The target is the copper-sensing transcriptional repressor CsoR, from Bacillota.

Target sequence: MSEKEALINRLRRIEGQIKGLQKMVEEEKYCSDILMQVSAVRSAVNNVGKLVLEEHLRKCIDLPQDEEERERAIKELTELIAKYSN

Starting minibinder: PDVANMSPEDRADRKEHLGILVDFARKLLAADQSDLAKGKGSEKKLRAHIAEVQKLIAKIEGKIAE

Folding the sequences together gives this model.
């Protein structure tokens, strides 16, 4: 399975989990049940983010063959680090 | 403060992402140092890139320690 297909499959499962959450809210399920499901969705979304980040960075590292590629890698890394400020 | 108000789960996720970034920065540093030792490319530019990547690593490690 390609990495693109694997990411889309994970996102489809998350879509189903979100629809399940909508139904739980409509059916007035207990707070604890809803929060448990919210936690599961949060973890699933975070895992997609980690895979996207790892794949992106893997492509950058394998190919810095010249000055321009190095400058781009540094700039991109700098921009990603900034997303984790304060 | 933003980090101090994060849930334990958010803090763990943040550290995981920062770990991925520092691992990549260290690989980039090693590649530049290898090129410098082999005489590949411009020594002046490689030393500047090494210094910049070292600054980035220090910044990432500081964020992990928060």

None of these binders was made or tested in a lab; every structure and binding effect is a prediction.

## Step 1: D13V/L21Y/D32K/H49T

With D13V/L21Y/D32K/H49T, predicted affinity falls sharply from that of the starting design. Before the change, binder L21 sits on the first helix, among the target's L53, L77, L80, I81 and Y84. Binder D13 and D32 form salt bridges with target R42 and R70, and H49, on the binder's second helix, hydrogen-bonds to target E67.

The variant has no reliable bound structure, so the cause is uncertain. Tyrosine may crowd the hydrophobic patch, or lysine may repel R70. The starting design stays in place.

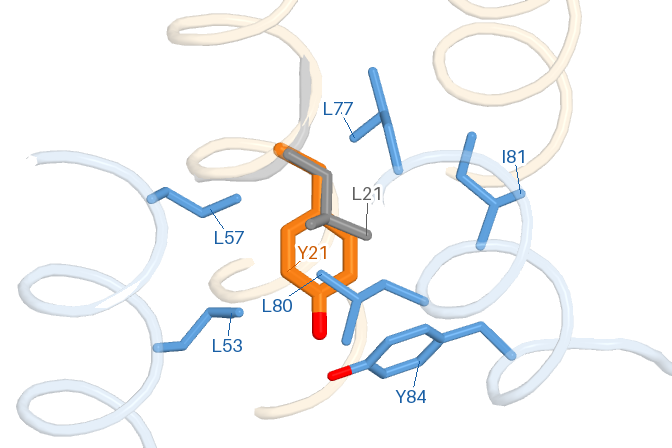
L21Y overlaid on the earlier design's pose near target L53, L77, I81 and Y84, with the old side chain in gray, the new one in orange and target residues in blue. Only one of the repeated predictions is pictured each time, with dashes for its possible hydrogen bonds; some don't hold up in repeat predictions, and the text doesn't count them.

## Step 2: D10W/D13H/R14L/L21F

The combination D10W/D13H/R14L/L21F is predicted to be severely damaging. Binder D10 and D13 both pair with the target's positively charged R42, and their replacements give up the negative charge. Phenylalanine keeps binder position 21 hydrophobic but is larger and more rigid than leucine. Either change could matter, though the variant cannot be placed on the target with confidence.

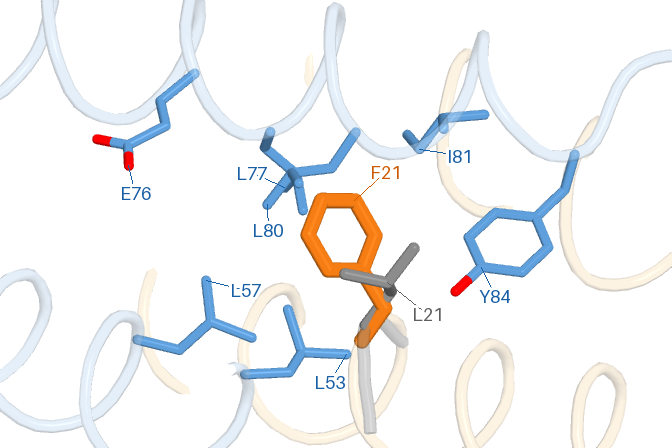
L21F superimposed on the earlier pose, beside target L53, L77, L80, I81 and Y84.

## Step 3: D2N/R14Y/E16I/E52Y

Predicted affinity decreases steeply with D2N/R14Y/E16I/E52Y. Binder D2, R14 and E52 only graze the target, whereas E16 lies against target K50 and forms a salt bridge with it. Isoleucine cannot keep that charge pair. This is a plausible cost, but no dependable complex emerges, and the new tyrosines could also interfere.

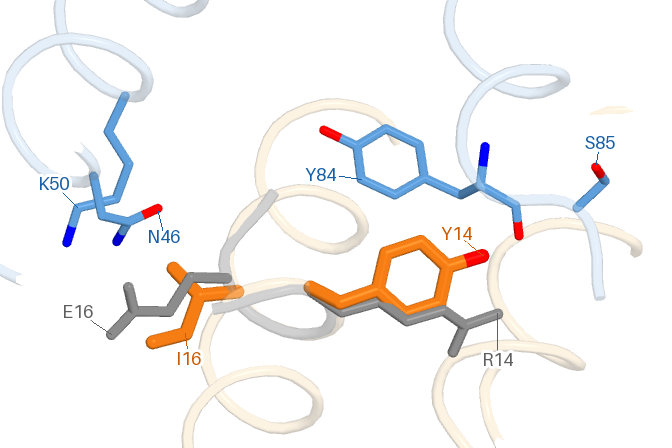
R14Y and E16I overlaid on the earlier pose, with target N46, K50, Y84 and S85.

## Step 4: H17W

On its own, H17W lowers predicted affinity. The histidine, on the binder's first helix, hydrogen-bonds to target N46 and Y84. Tryptophan keeps the bond to N46, loses the one to Y84 and spreads its larger ring onto target G49 and L53.

Elsewhere, binder L18 loses contact with Y84, and binder H49 stops packing against target E67 and R70. In this design, accommodating the ring may cost more than the new contacts return.

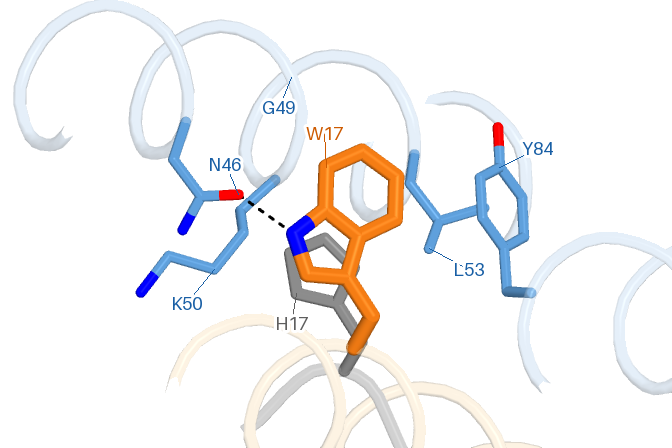
H17W among target N46, G49, K50, L53 and Y84.

## Step 5: R14K/F24T/D32E/L56V

R14K/F24T/D32E/L56V brings a large fall in predicted affinity. The mutations at binder positions 14 and 32 preserve charge, while the others shrink hydrophobic side chains. Binder F24 normally rests on target L57, R58 and I61, and binder L56 on target L77, T78 and I81. Threonine and valine may be too short to reach these surfaces, although there is no trustworthy pose to check.

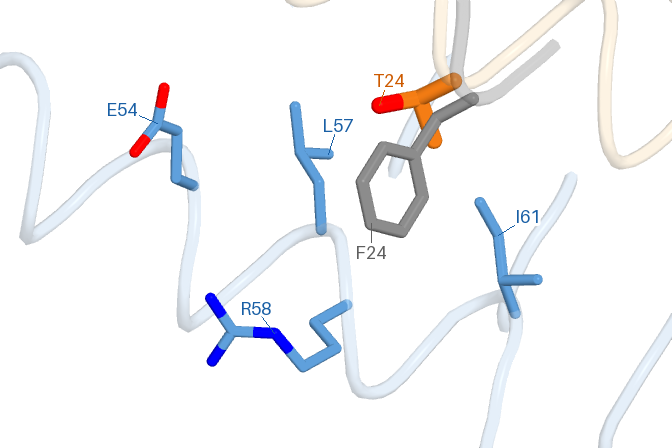
F24T beside target E54, L57, R58 and I61.

## Step 6: R14N

The single mutation R14N is predicted to be damaging. Arginine only brushes target Y84, while asparagine hydrogen-bonds to that residue's backbone. However, binder H17 loses its hydrogen bonds to target N46 and Y84, and binder L21 slips off Y84. The new bond seems to come at the expense of its neighbours.

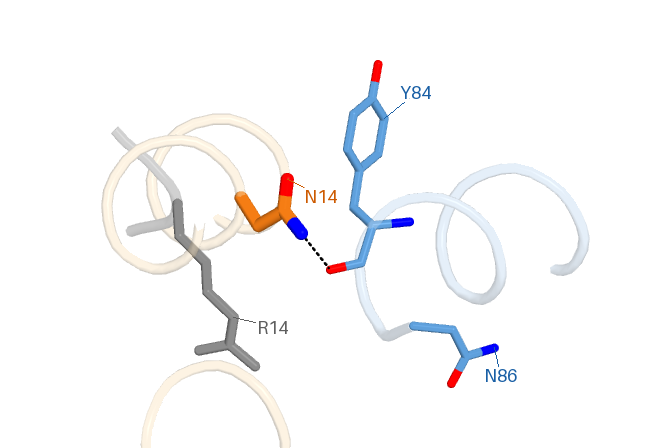
R14N near target Y84 and N86.

## Step 7: F24P

With F24P, predicted affinity decreases. Proline still touches target L57 and I61 but no longer reaches R58, and binder L56 loses its contact with target L77. Proline also lacks the backbone NH that a helix uses for hydrogen bonding, so a distorted first helix may add to the loss of the aromatic ring.

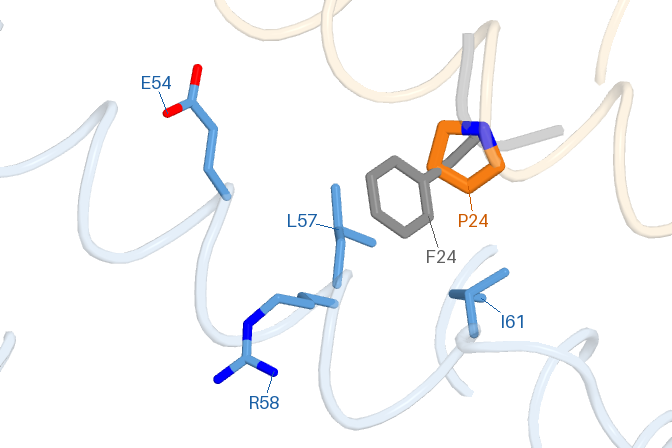
F24P facing target E54, L57, R58 and I61.

## Step 8: L56G

Predicted affinity falls a long way with L56G. From the binder's second helix, leucine covers target L77, T78 and I81. Glycine leaves no side chain to do that and tends to loosen helices. Both effects probably help explain why no convincing bound arrangement is found.

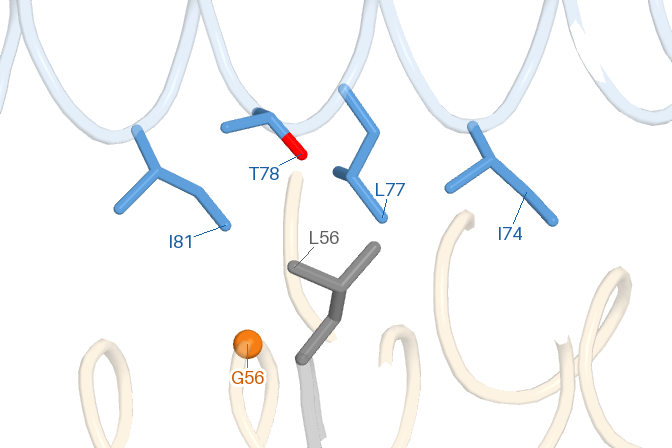
L56G opposite target I74, L77, T78 and I81.

## Step 9: R14F/I20G/D32F/H49F

Together, R14F/I20G/D32F/H49F are predicted to be highly damaging. Glycine removes the side chain that binder I20 lays across target K50, L53 and E54. Phenylalanines at binder positions 32 and 49 cannot supply the salt bridge to target R70 or the hydrogen bond to target E67. The variant's placement is uncertain, and the loss cannot be pinned on any one mutation.

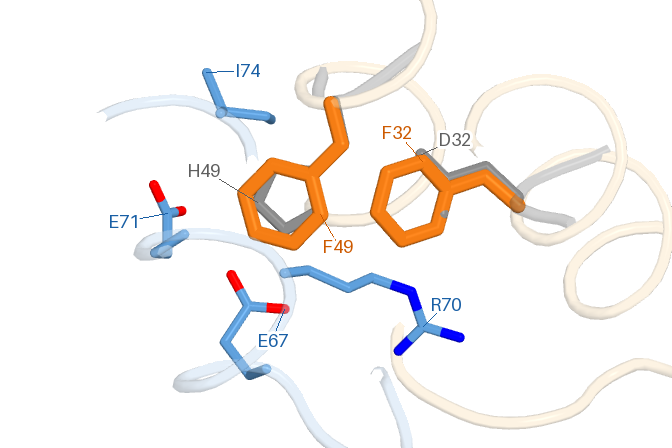
H49F and D32F mapped onto the earlier pose, near target E67, R70, E71 and I74.

## Step 10: E9Y/L18I/F24H/K59N

E9Y/L18I/F24H/K59N greatly decreases predicted affinity. Each replaced binder residue touches the target: E9 at R42, L18 at Y84, F24 around L57 and I61, and K59 at I81. Histidine is more polar than phenylalanine and may suit the L57 and I61 surface poorly, but without a reliable complex that remains a guess.

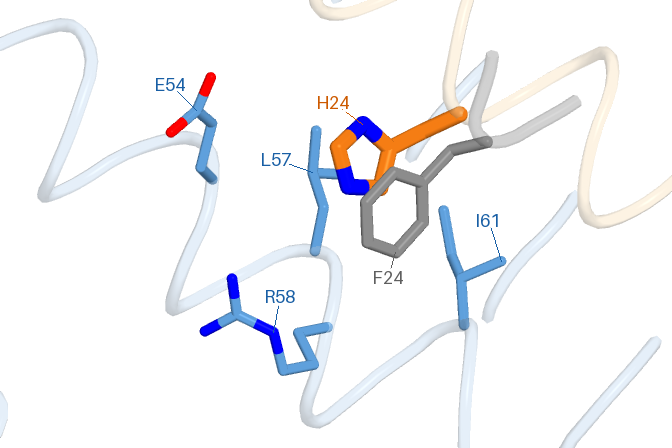
F24H alongside target E54, L57, R58 and I61.

## Step 11: D13F/F24Y/R26K/L28R

Predicted affinity rises with D13F/F24Y/R26K/L28R, all on the binder's first helix. Y24 keeps an aromatic ring on target L57 and I61, and trades target R58 for C60 and L77. Where binder L28 hardly reached the target, R28 lays its long side chain on target I61 and A73, hydrogen-bonds to Q65 and forms a salt bridge with E69.

Binder F13 stays against target N46 but gives up aspartate's polar bonds, while binder E9 gains a salt bridge to target R42. Binder position 26 has no lasting contact before or after. The added reach at 24 and 28 is an attractive explanation, though neither mutation is isolated. All four carry forward in the best design so far.

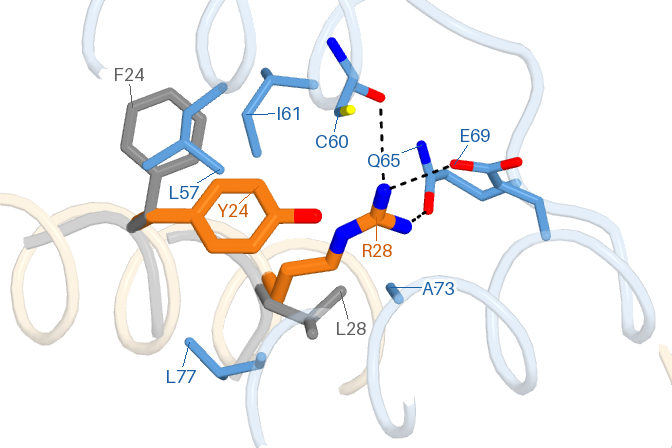
F24Y and L28R with target L57, C60, I61, Q65, E69, A73 and L77.

## Step 12: E9D/R14Y/Y24Q/L46A

Adding E9D/R14Y/Y24Q/L46A makes predicted affinity fall sharply. Glutamine removes the ring that binder Y24 sets against target L57, C60, I61 and L77. The other mutations shorten binder E9, which pairs with target R42, replace binder R14, which bonds to the backbone of target S85, and trim binder L46, which leans on target R70. With no clear pose for the variant, any of these could contribute.

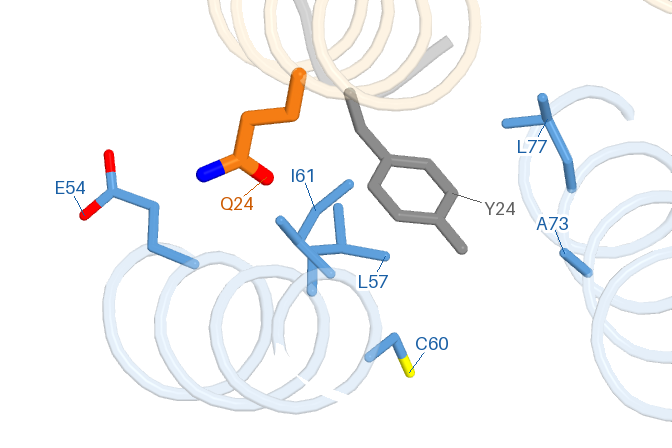
Y24Q overlaid on the earlier pose, among target L57, C60, I61 and L77.

## Step 13: H17W

Made in the step 11 design, H17W is predicted to be strongly damaging. Histidine here touches target L53 and Y84, and tryptophan extends that to N46, G49 and K50, with a hydrogen bond to N46.

Farther along the helix, binder L21, Y24 and R28 lose contact with target L77, C60 and A73, respectively. R28 also comes close to the target's R70, another positive charge. These more distant costs may outweigh the local gain, and the mutation is dropped.

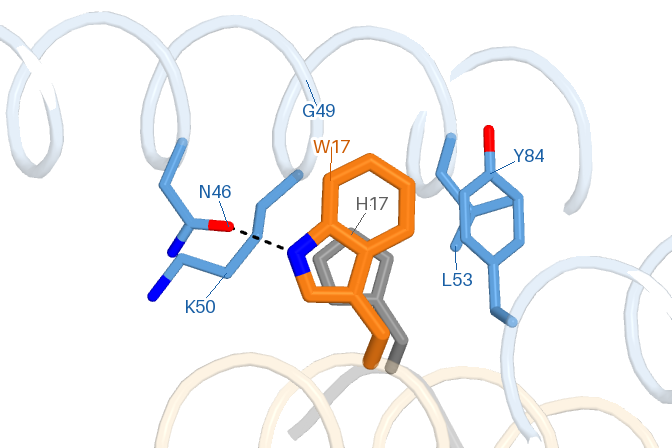
H17W next to target N46, G49, K50, L53 and Y84.

## Step 14: D32L

D32L is predicted to be advantageous. Aspartate, on the binder's first helix, forms a salt bridge with target R70, while leucine rests against the same residue. Arginine has a hydrocarbon stem that can accept nonpolar contact, and exposed salt bridges often contribute little because water competes for both charges. That may explain why the trade pays, even though binder K63 loses contact with target I81. L32 joins the best design so far.

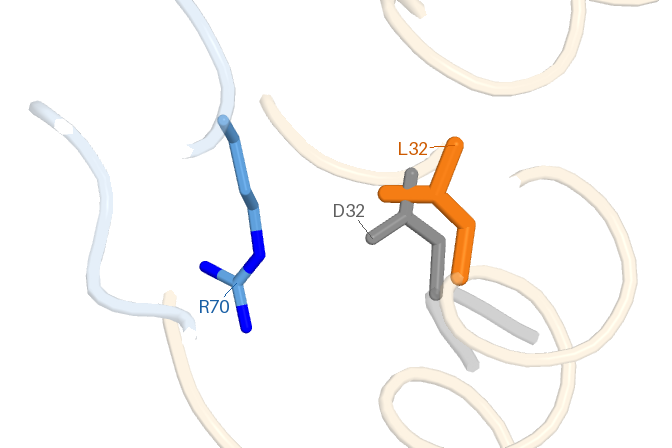
D32L beside target R70.

## Step 15: L21M

With L21M, predicted affinity decreases dramatically. Binder L21 nestles among target L77, L80, I81 and Y84. Methionine is also hydrophobic, but it is unbranched and more flexible, and the variant yields no credible bound structure. The site appears to depend on leucine's shape as well as its nonpolar character.

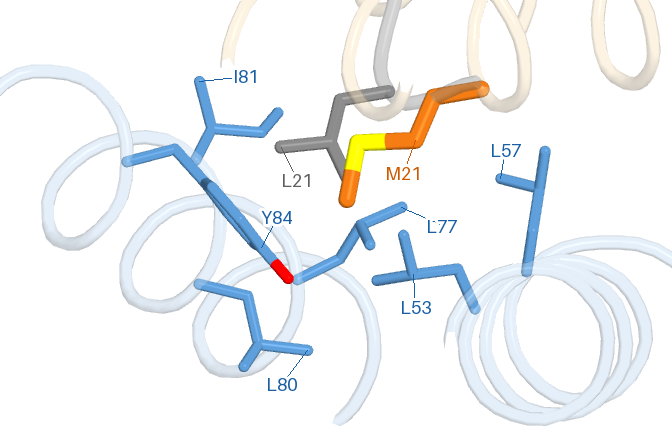
L21M surrounded by target L53, L57, L77, L80, I81 and Y84.

## Step 16: H49Q

A large drop in predicted affinity follows H49Q. Glutamine preserves histidine's hydrogen bond to target E67 and its contact with I74, but loses the packing against E67 and R70. Elsewhere, binder L21 shifts from target L77 to L53, and binder R14 stops resting on target S85. The flat ring seems to provide a fit that the hydrogen bond alone cannot.

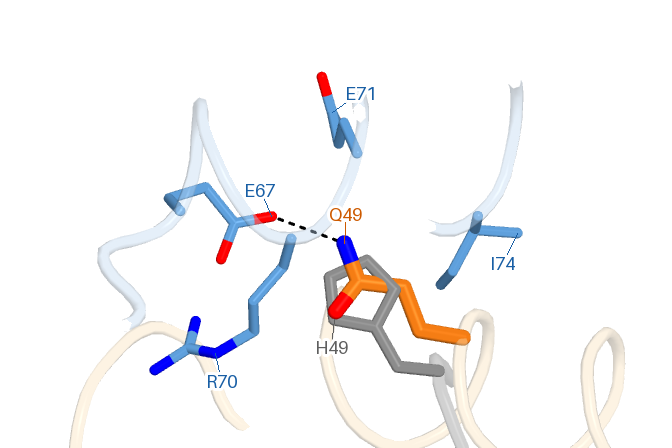
H49Q near target E67, R70, E71 and I74.

## Step 17: I60F

I60F is predicted to be very damaging. Binder I60, late in the second helix, meets target I81. A bulky aromatic ring may not fit where these two branched side chains touch, though the variant's pose is too uncertain to show a clash.

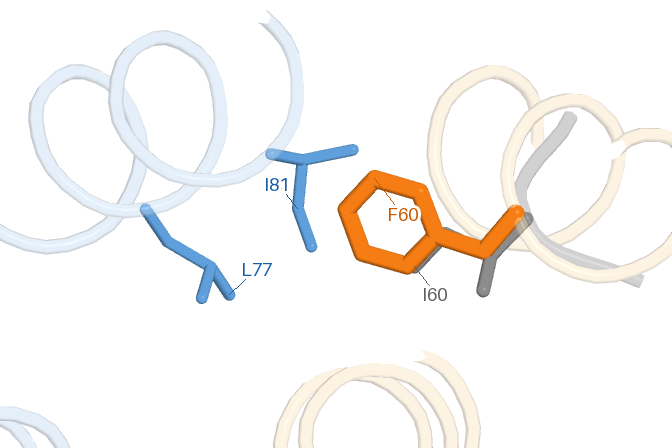
I60F opposite target L77 and I81.

## Step 18: H17W

In the design carrying L32, H17W increases predicted affinity. Histidine here touches only target Y84. Tryptophan hydrogen-bonds to target N46 and covers N46, G49, K50, L53 and Y84, plausibly using the room left by the glycine's missing side chain. Binder F13 gains contact with target S43, while binder L18 leaves Y84.

Tryptophan makes the same contacts as in steps 4 and 13, so they cannot explain the reversal. This time, the losses around binder L21, Y24 and R28 seen in step 13 do not appear, nor does R28's approach to target R70. Only D32L separates those two backgrounds, which suggests that it lets the interface accommodate the larger ring. W17 is kept.

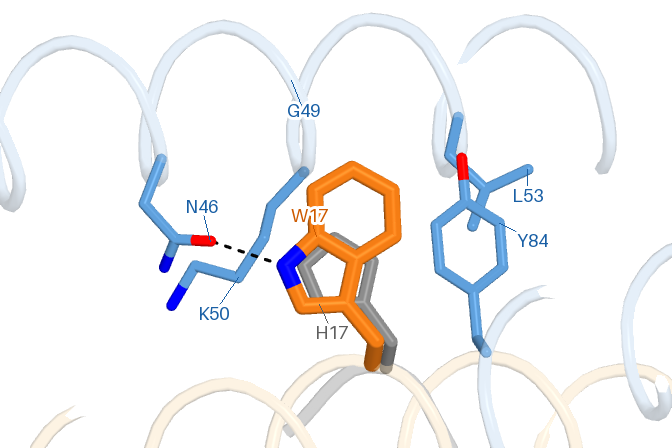
H17W against target N46, G49, K50, L53 and Y84.

## The final design

The best design overall carries D13F/H17W/F24Y/R26K/L28R/D32L. Its predicted affinity is far above the starting design's, and its interface is modelled with confidence.

Final sequence: PDVANMSPEDRAFRKEWLGILVDYAKKRLAALQSDLAKGKGSEKKLRAHIAEVQKLIAKIEGKIAE

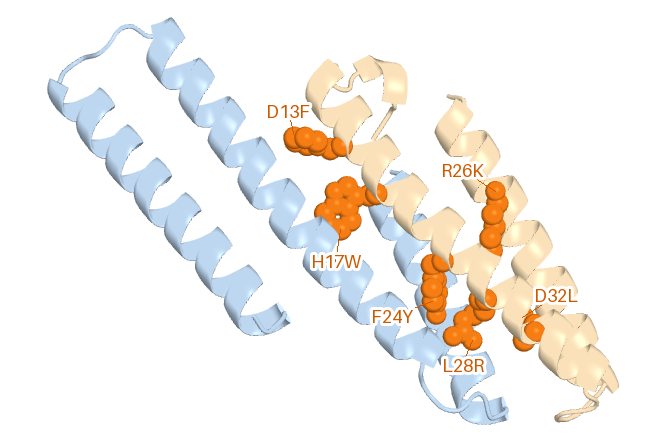
The whole final complex, with the target in pale blue, the binder in pale orange and side chains that differ from the start as orange spheres.

## What CsoR wants from a binder

The predictions favor a closely fitted hydrophobic centre over the target's L77, L80, I81 and Y84. On the binder, that means leucine at 21 and 56 and isoleucine at 60. Next to these, they favor an aromatic ring at binder position 24 against target L57 and I61, and histidine at 49, which both bonds to and packs against target E67.

Leucine is preferred to aspartate at binder position 32, beside target R70. Tryptophan at 17 is favored over the surface around target G49, but only in the design that already has L32. Toward the edges, the best model pairs binder E9 and D10 with target R42, E16 with K50, and D35 with R70, although these pairs are never probed singly. Binder F13, Y24, K26 and R28 are supported only as a group.

The predictions argue against glycine or proline at helical contact positions, against reshaping the central aliphatic side chains even conservatively, and against gaining a local contact at the cost of others along the interface.